Researcher: What strikes me first on this target is a phenylalanine in a loop, an exposed aromatic beside helices lined with leucine and methionine. The target is the viral histone-like protein from Parabacteroides, and the binder is a 64-residue minibinder.

Target sequence: MAVRYKLTKINDNITGKEQVKYSVTTVSYGNVNLDMLAEQMADASTFTYGDVKGMIENLTLLISEALKEGNTVTIDGLGTFSVTAQPNRDVEEPSKIRAESIKLKGIGFKPSPKLKDRLSDIEFTRLK

Starting binder: PSEEDEREFERAAREFAEELRRGTATVASSNRLVELALRAGTGRSQQIAIDLQLALLEQAFENR

In silico complex, binder last:
């Protein structure tokens, strides 16, 4: 089984020079959710489905709480979660910025090298 | 988060780690550890709980 992809034509004639390019987009077969993962893990272990599902839910809670405490979270074989911040307005003078004017910008995920290595043999196939 | 909550977590974490070494750790003791980590409220306690929970899952695959 391979990852499906499709090609989407990108054409820009505004510059007076036709450049035909294609972007590559993956097309998923579906979504694997927590219930499906817990079932697979239970089948491969001595734990029940309910045990595994509860343990995974616990992990999601622990990750979110650790991030709120100002930490990054690392899971070996998966990656590192982090948060980024932004000001409510442009910063021209650092001494004039207060904590109340800072908000969450986003949540980052940096895949571990081990995860990248596990995917190194991934294959692609064109959708239709 | 209080010093008492952190001490309770640390005791539970040591006990759970010993259970892992003996192969006697359970889902119930894992759930207890998670609850105490959330009460302790420090990133350190929560990372330790994550690591220990993953260790329990790994054992379950090896000891089937």
């Amino acid at each position: 089984m391979a990852v499906r992809y499709k090609l989407t034509k990108i054409n820009d004639n505004i510059t007076g020079k036709e450049q035909v390019k294609y972007s590559v987009t993956t097309v998923s077969y579906g979504n694997v959710n927590l219930d499906m993962l817990a079932e697979q893990m239970a089948d491969a272990s001595t734990f029940t489905y309910g045990d595994v599902k509860g343990m995974i839910e616990n992990l999601t809670l622990l990750i979110s709480e650790a991030l709120k405490e100002g930490n990054t979270v690392t899971i070996d074989g998966l990656g590192t979660f982090s948060v980024t911040a932004q000001p409510n307005r442009d910063v021209e003078e650092p001494s004039k910025i207060r904590a109340e004017s800072i908000k969450l910008k986003g949540i980052g995920f940096k895949p571990s090298p081990k995860l990248k290595d596990r995917l190194s043999d991934i294959e692609f196939t064109r959708l239709k | 988060p209080s010093e008492e909550d952190e001490r309770e977590f640390e005791r539970a974490a040591r006990e759970f780690a010993e259970e892992l070494r003996r192969g006697t750790a359970t889902v119930a003791s894992s759930n207890r550890l998670v609850e105490l980590a959330l009460r302790a409220g420090t990133g350190r306690s929560q990372q330790i709980a994550i690591d220990l929970q993953l260790a329990l899952l790994e054992q379950a695959f090896e000891n089937r």

Modeller: That phenylalanine is Phe47. In the starting model, the binder's Val27, Leu56, Leu57 and Ala60 all pack on it. Further along, binder residues Val34, Leu38, Ala49 and Ile50 cover the target's Leu62. Every structure and every effect we discuss is computed, not measured: each rests on an interface score from a structure prediction model. "The template" means the best design so far.

Researcher: Start with Q46E. Gln46, on binder helix 3, packs on the target's Leu62, Glu65 and Ala66, and its side chain hydrogen-bonds to Ala66's backbone. Tag the variant: better, worse or tie?

Modeller: Better, by prediction, so Glu46 enters the template. It keeps every one of those contacts. The side chains are nearly the same size and differ mainly in charge, so the contacts don't explain the gain.

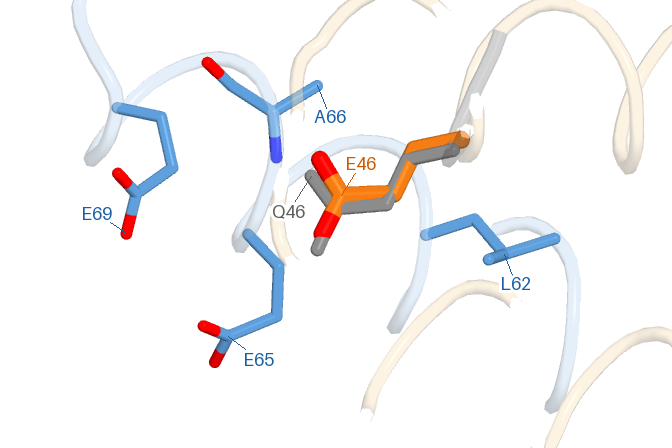
Q46E near target residues Leu62, Glu65, Ala66 and Glu69, with the old side chain in gray, the new one in orange and the target's residues in blue. These views use one predicted model apiece and draw its polar contacts as dashes; the text follows the consensus of the predictions, so the two can differ.

Researcher: Next is L38Y. Leu38, on helix 2, packs on the target's Leu61, Leu62 and Glu65. Keep, cut, or indifferent?

Modeller: Cut; predicted binding worsens by a large margin, and the template stays. The model gives no trustworthy placement for Tyr38, so there are no new contacts to read. Tyrosine is bulkier than leucine and carries a polar hydroxyl, which may suit this greasy spot poorly.

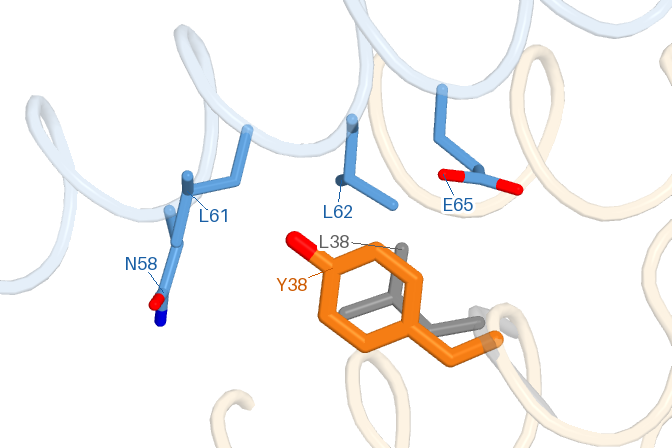
L38Y near target residues Asn58, Leu61, Leu62 and Glu65.

Researcher: Now R64K. Arg64, in the binder's C-terminal loop, packs on the target's Ala44 and Ser45. I need a binder at least as good as the template. Does this variant clear that bar?

Modeller: Yes, and it is predicted to surpass it, so Lys64 is carried forward. The lysine keeps the packing, and its side chain adds a hydrogen bond to Ser45's backbone. Nearby, the backbones of binder Ala60 and target Thr46 also pair. The positive charge is unchanged, so the extra hydrogen bonds are a possible reason, not a proven one.

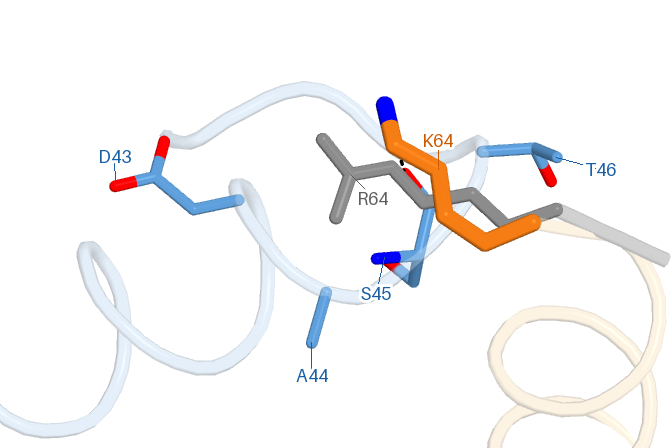
R64K near target residues Asp43, Ala44, Ser45 and Thr46.

Researcher: Back to position 46 with E46V. Glu46 has the contacts you described, but it also sits close to the target's Glu69, a like charge. Is valine an upgrade?

Modeller: No, a downgrade, and a large one in the predictions; Glu46 stays. Val46 still packs on Leu62 and Ala66 but loses Glu65 and the hydrogen bond to Ala66. Valine is shorter and has no polar group to replace that bond, which probably outweighs any relief from the like charge.

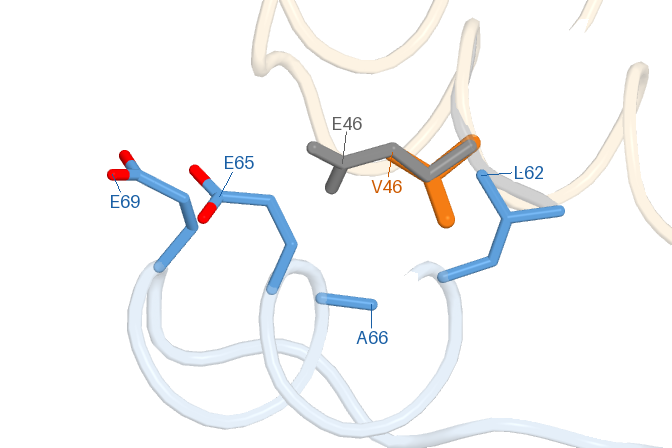
E46V near target residues Leu62, Glu65, Ala66 and Glu69.

Researcher: Then E46I + K64H. Glu46 is as before, while Lys64 packs on Ala44 and Ser45 and hydrogen-bonds to Ser45's backbone. Should I expect this pair to leave binding intact, or change it?

Modeller: Change it, for the worse, according to the model, so the template is kept. Ile46 holds the packing on Leu62, Glu65 and Ala66 but can't make the hydrogen bond. His64 keeps its packing and hydrogen-bonds to Asp43's backbone instead. The lost polar contact at 46 may matter, but the pair doesn't show which substitution costs more.

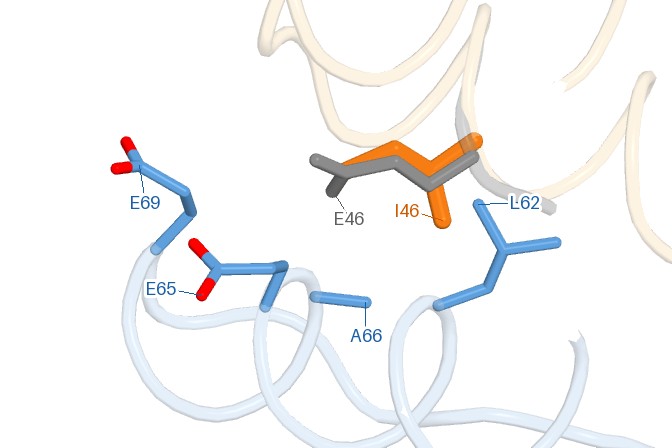
E46I near target residues Leu62, Glu65, Ala66 and Glu69.

Researcher: Assume I50L + L57Q, both on helix 3. Ile50 packs on the target's Leu59, Leu62 and Ile63, and Leu57 on Met41 and Phe47. Is binding predicted to drop?

Modeller: Yes, it's predicted to drop, and steeply. The template is unchanged. Neither new side chain can be placed with confidence. Glutamine puts a polar group between a methionine and a phenylalanine, a plausible problem, but the leucine at 50 can't be cleared of blame.

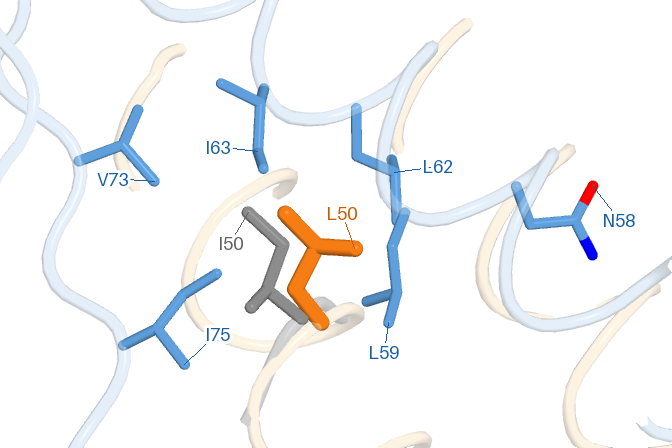
I50L, laid onto the earlier design's pose, near target residues Asn58, Leu59, Leu62, Ile63, Val73 and Ile75.

Researcher: E46Y + F61M next. Glu46 keeps its packing and hydrogen bond in the template, and Phe61, near the end of helix 3, packs on the target's Met41, Ala44 and Ser45. Better, worse or tie?

Modeller: A predicted tie, so the template stays. Tyr46 packs on Glu65, Ala66 and Glu69, giving up Leu62 and the hydrogen bond. Met61 only grazes Phe61's old partners, while binder Leu54 picks up Leu59. Tyrosine's large aromatic ring may make up for some of what is lost, though the pair can't confirm it.

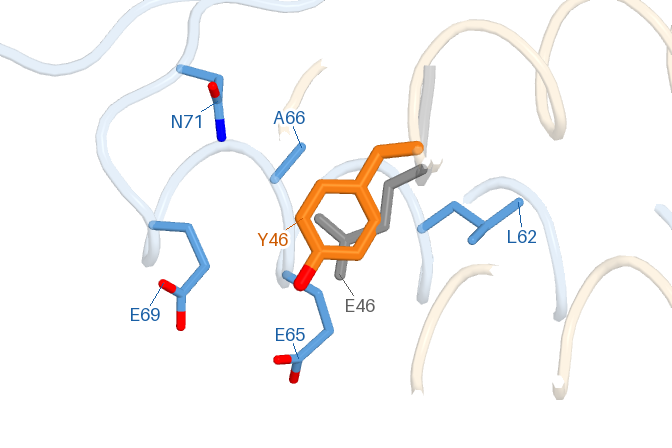
E46Y near target residues Leu62, Glu65, Ala66, Glu69 and Asn71.

Researcher: Take F61H alone, with Phe61 on the same three target residues. What's the call: keep, cut, or indifferent?

Modeller: Cut; the model has binding worsening sharply, and Phe61 remains. His61 hydrogen-bonds to Ala44's backbone but loses the packing on Met41, Ala44 and Ser45. Histidine is smaller and more polar than phenylalanine, so one hydrogen bond probably doesn't repay the lost nonpolar contact.

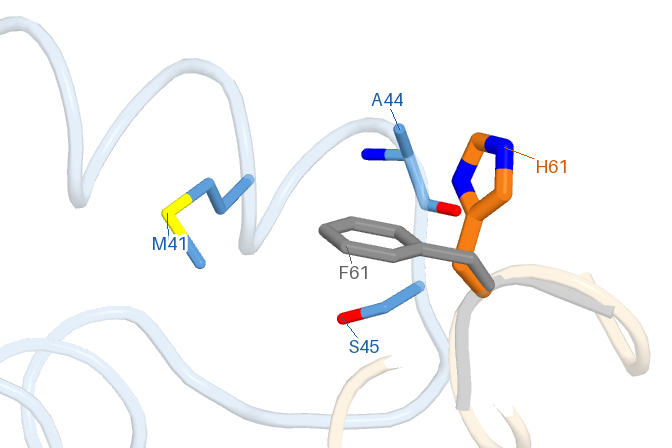
F61H near target residues Met41, Ala44 and Ser45.

Researcher: Consider L36E + A60G. Leu36, on helix 2, has no steady target contact. Ala60 packs on Phe47 and pairs with Thr46, backbone to backbone. Does this variant at least match the template?

Modeller: Yes, and it's predicted to surpass it, so both substitutions are carried forward. Glu36 still has no steady contact. Gly60 keeps the backbone hydrogen bond but, lacking a side chain, loses Phe47. Binder residues Val27 and Gln53 now also pack on Met55. That may help, but the gain can't be assigned to either substitution.

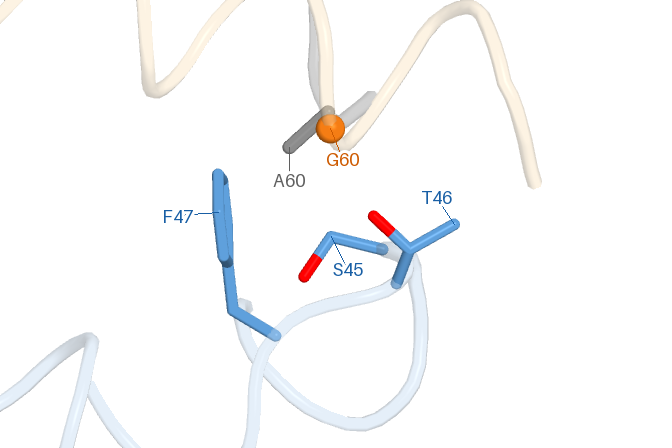
A60G near target residues Ser45, Thr46 and Phe47.

Researcher: On that new template, try F61M by itself. Phe61 still packs on Met41, Ala44 and Ser45. Is it an upgrade?

Modeller: No, more of a sidegrade by prediction, and Phe61 stays. Met61 packs only on Ser45. Methionine is still a sizeable nonpolar side chain, which may be why it is tolerated where histidine isn't.

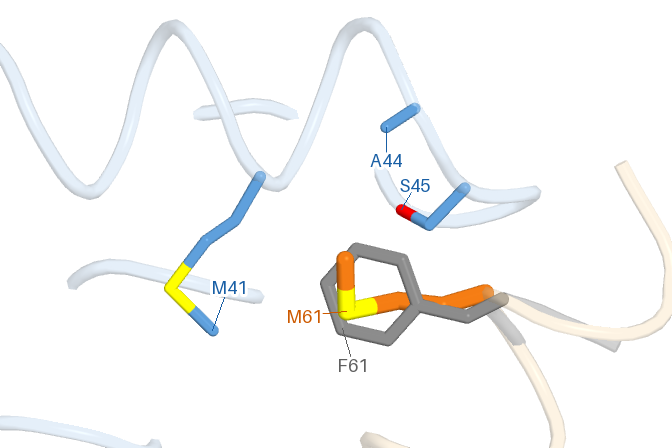
F61M near target residues Met41, Ala44 and Ser45, on the template carrying Glu36 and Gly60.

Researcher: V27A + Q53T, then. Val27, on helix 2, packs on Phe47, Asp51 and Met55; Gln53, on helix 3, packs on Met55. Does binding stay intact or change?

Modeller: It changes, for the better, in the predictions, and Ala27 and Thr53 join the template. Ala27 keeps only Asp51, while Thr53 packs on Met55 and Leu59. Glu46 loses its packing on Glu65 and its hydrogen bond to Ala66. On balance contacts are lost, so they don't explain the improvement, and the two substitutions aren't separated.

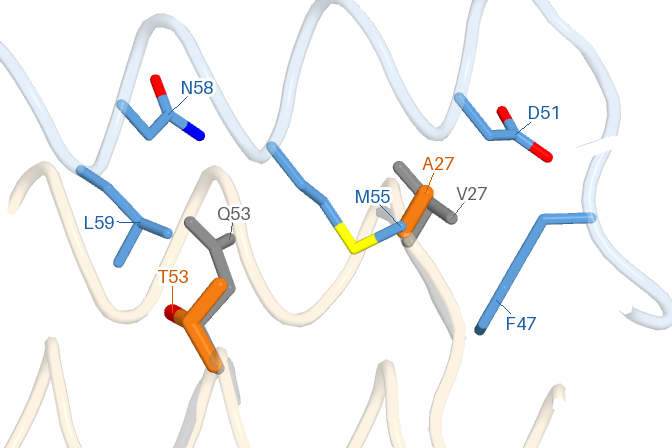
V27A + Q53T near target residues Phe47, Asp51, Met55, Asn58 and Leu59.

Researcher: Assume A27S + N31R, both on helix 2. Ala27 packs on Asp51, and Asn31 hydrogen-bonds to the target's Asn58. Would binding be expected to drop?

Modeller: No, it's predicted to stay level, so the template is kept. Ser27 hydrogen-bonds to Asp51 and packs on it and Met55, while Arg31 merely brushes Asn58 and loses the hydrogen bond. The gain and the loss may offset each other.

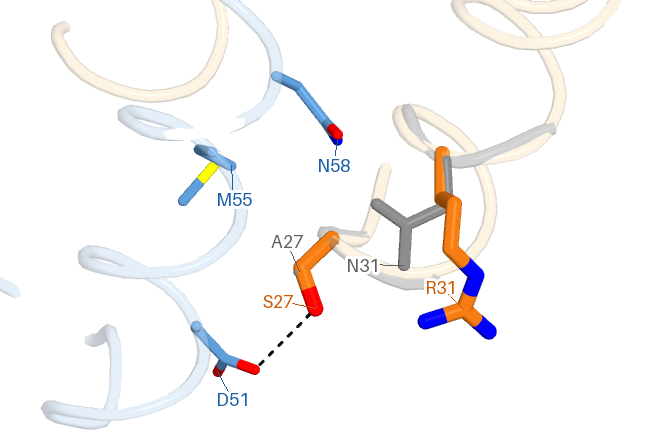
A27S + N31R near target residues Asp51, Met55 and Asn58.

Researcher: With Ala27 and Thr53 in place, F61M again. Phe61's three partners are the same. Which tag fits: better, worse or tie?

Modeller: Tie, as modelled; Phe61 stays. Met61 packs on Ala44 and Ser45 but not Met41. Leu54 gains Leu59, while Lys64 loses its hydrogen bond to Ser45. Methionine again seems nonpolar enough to serve here.

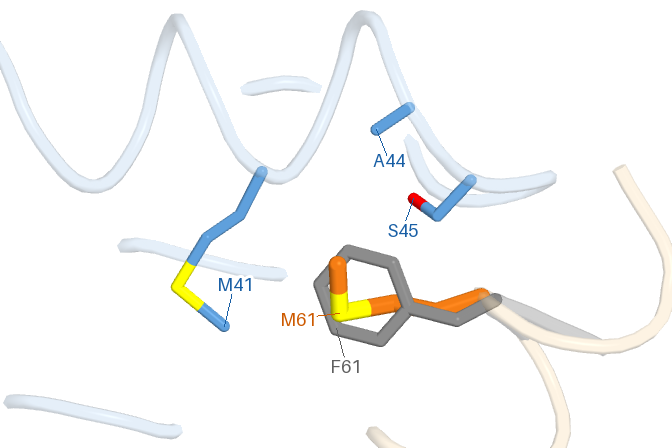
F61M near target residues Met41, Ala44 and Ser45, on the template carrying Ala27 and Thr53.

Researcher: What about L54I + K64A? Leu54, on helix 3, only skims Leu59 and Ile75. Lys64 packs on Ala44 and Ser45 and hydrogen-bonds to Ser45's backbone. Keep, cut, or indifferent?

Modeller: Indifferent; predicted binding is flat, and the template stands. Ile54 packs firmly on Leu59 and Ile75, and Ile50 adds Ile63. Ala64 keeps only Ser45, being too short and nonpolar for the hydrogen bond. Better packing at 54 may cover that loss.

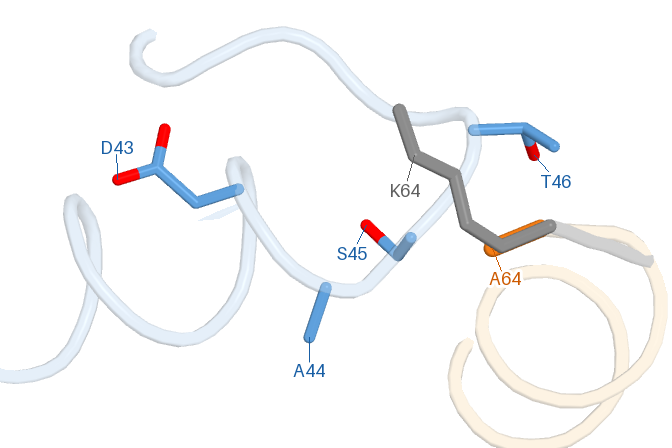
K64A near target residues Asp43, Ala44, Ser45 and Thr46.

Researcher: A37L + A49F adds bulk. Ala37, on helix 2, lightly touches Leu62, and Ala49, on helix 3, packs on it. Does the variant clear the template's bar?

Modeller: No, it falls far short in the predictions, and both alanines stay. Leu37 packs on Leu62, Phe49 on Asn58, Leu59 and Leu62, and Ser30 gains Met55. However, Leu38 loses Leu62 and Glu65, and Ile50 loses Leu62. The added size probably crowds out neighbors that already fit.

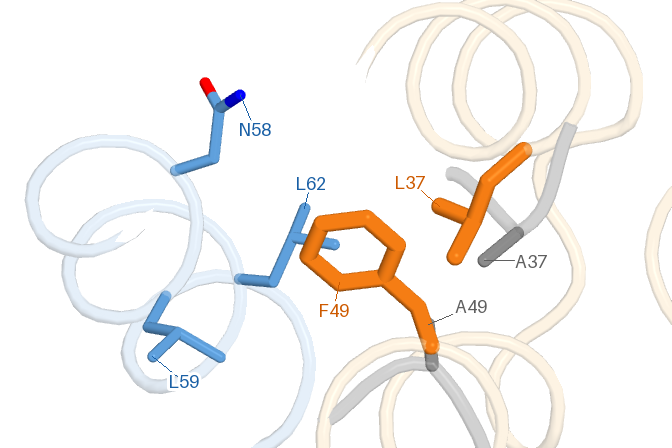
A37L + A49F near target residues Asn58, Leu59 and Leu62.

Researcher: L57A + G60F moves bulk from one helix 3 position to another. Leu57 packs on Met41, Phe47 and Met55; Gly60 pairs with Thr46 through its backbone. An upgrade?

Modeller: No, a downgrade, and a large one as computed; the template stays. Ala57 hardly reaches Met55. Phe60 packs on Phe47, but the backbone hydrogen bond is gone. Elsewhere, Ile50 gains Ile63 and Leu38 loses Leu61. The small alanine likely leaves a gap, though Phe60 may share the blame.

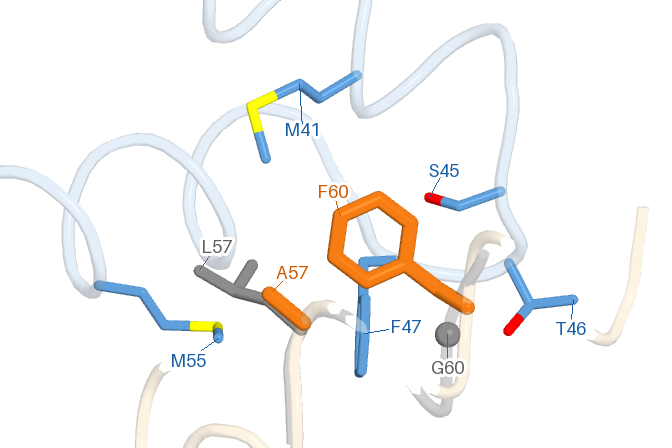
L57A + G60F near target residues Met41, Ser45, Thr46, Phe47 and Met55.

Researcher: Finally, E46V + F61I. Glu46 now packs on Leu62 and Ala66, with Glu69's like charge close by, and Phe61 packs on Met41, Ala44 and Ser45. Intact or changed?

Modeller: Changed, for the worse, by prediction, so neither is adopted. Val46 packs on Leu62, Glu65 and Ala66, but Ile61 just grazes Ala44 and Ser45. Leu54 gains Leu59, and Lys64 hydrogen-bonds to Asp43's backbone. Isoleucine is smaller than phenylalanine, which may cost contact, but the pair doesn't isolate it.

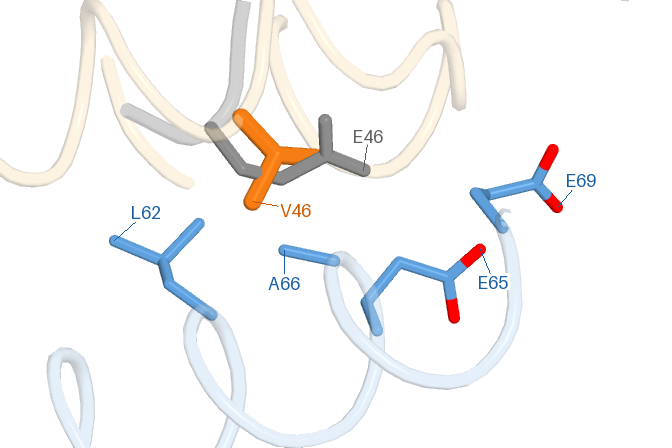
E46V near target residues Leu62, Glu65, Ala66 and Glu69, on the template carrying Ala27 and Thr53.

Researcher: So which design ends up on top?

Modeller: The template set by V27A + Q53T, which also carries L36E, Q46E, A60G and R64K. It is predicted to be far better than the start.

Final binder: PSEEDEREFERAAREFAEELRRGTATAASSNRLVEEALRAGTGRSEQIAIDLTLALLEQGFENK

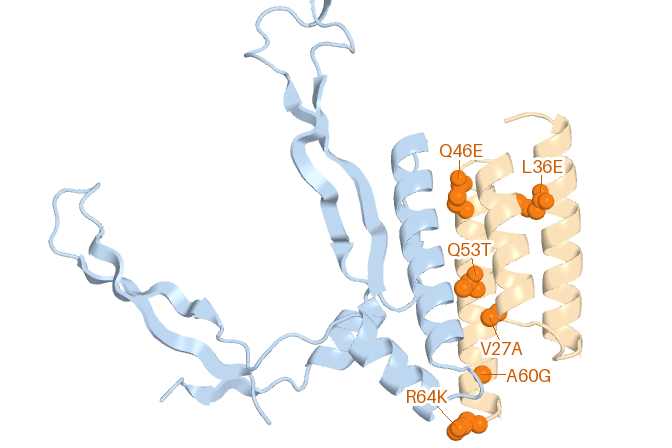
The whole final complex, with the target in pale blue, the binder in pale orange and the side chains that differ from the start as orange spheres.

Researcher: What does this target want from a binder, then?

Modeller: The predictions favor a nonpolar core on helices 2 and 3. Val34, Leu38, Ala49 and Ile50 cover Leu62, while Leu56 and Leu57 hold Phe47 and Met55. Leucine is clearly preferred over tyrosine at 38. Keep 57 large and nonpolar and 37 and 49 small, though those lessons come from paired substitutions. At 61, phenylalanine or methionine serves and histidine is to be avoided.

Researcher: And the polar positions?

Modeller: At 46, glutamate is favored over glutamine and valine, despite Glu69 nearby. Gln47's side chain hydrogen-bonds to Thr74's backbone, a contact worth keeping though no variant tests it. Glycine at 60 keeps the backbone pairing with Thr46, and lysine is favored over arginine at 64, though the tie with alanine there, alongside L54I, leaves its importance unsure. Ala27 with Thr53, and Glu36 with Gly60, are favored only as pairs. Above all, avoid polar or oversized side chains where the nonpolar core already fits.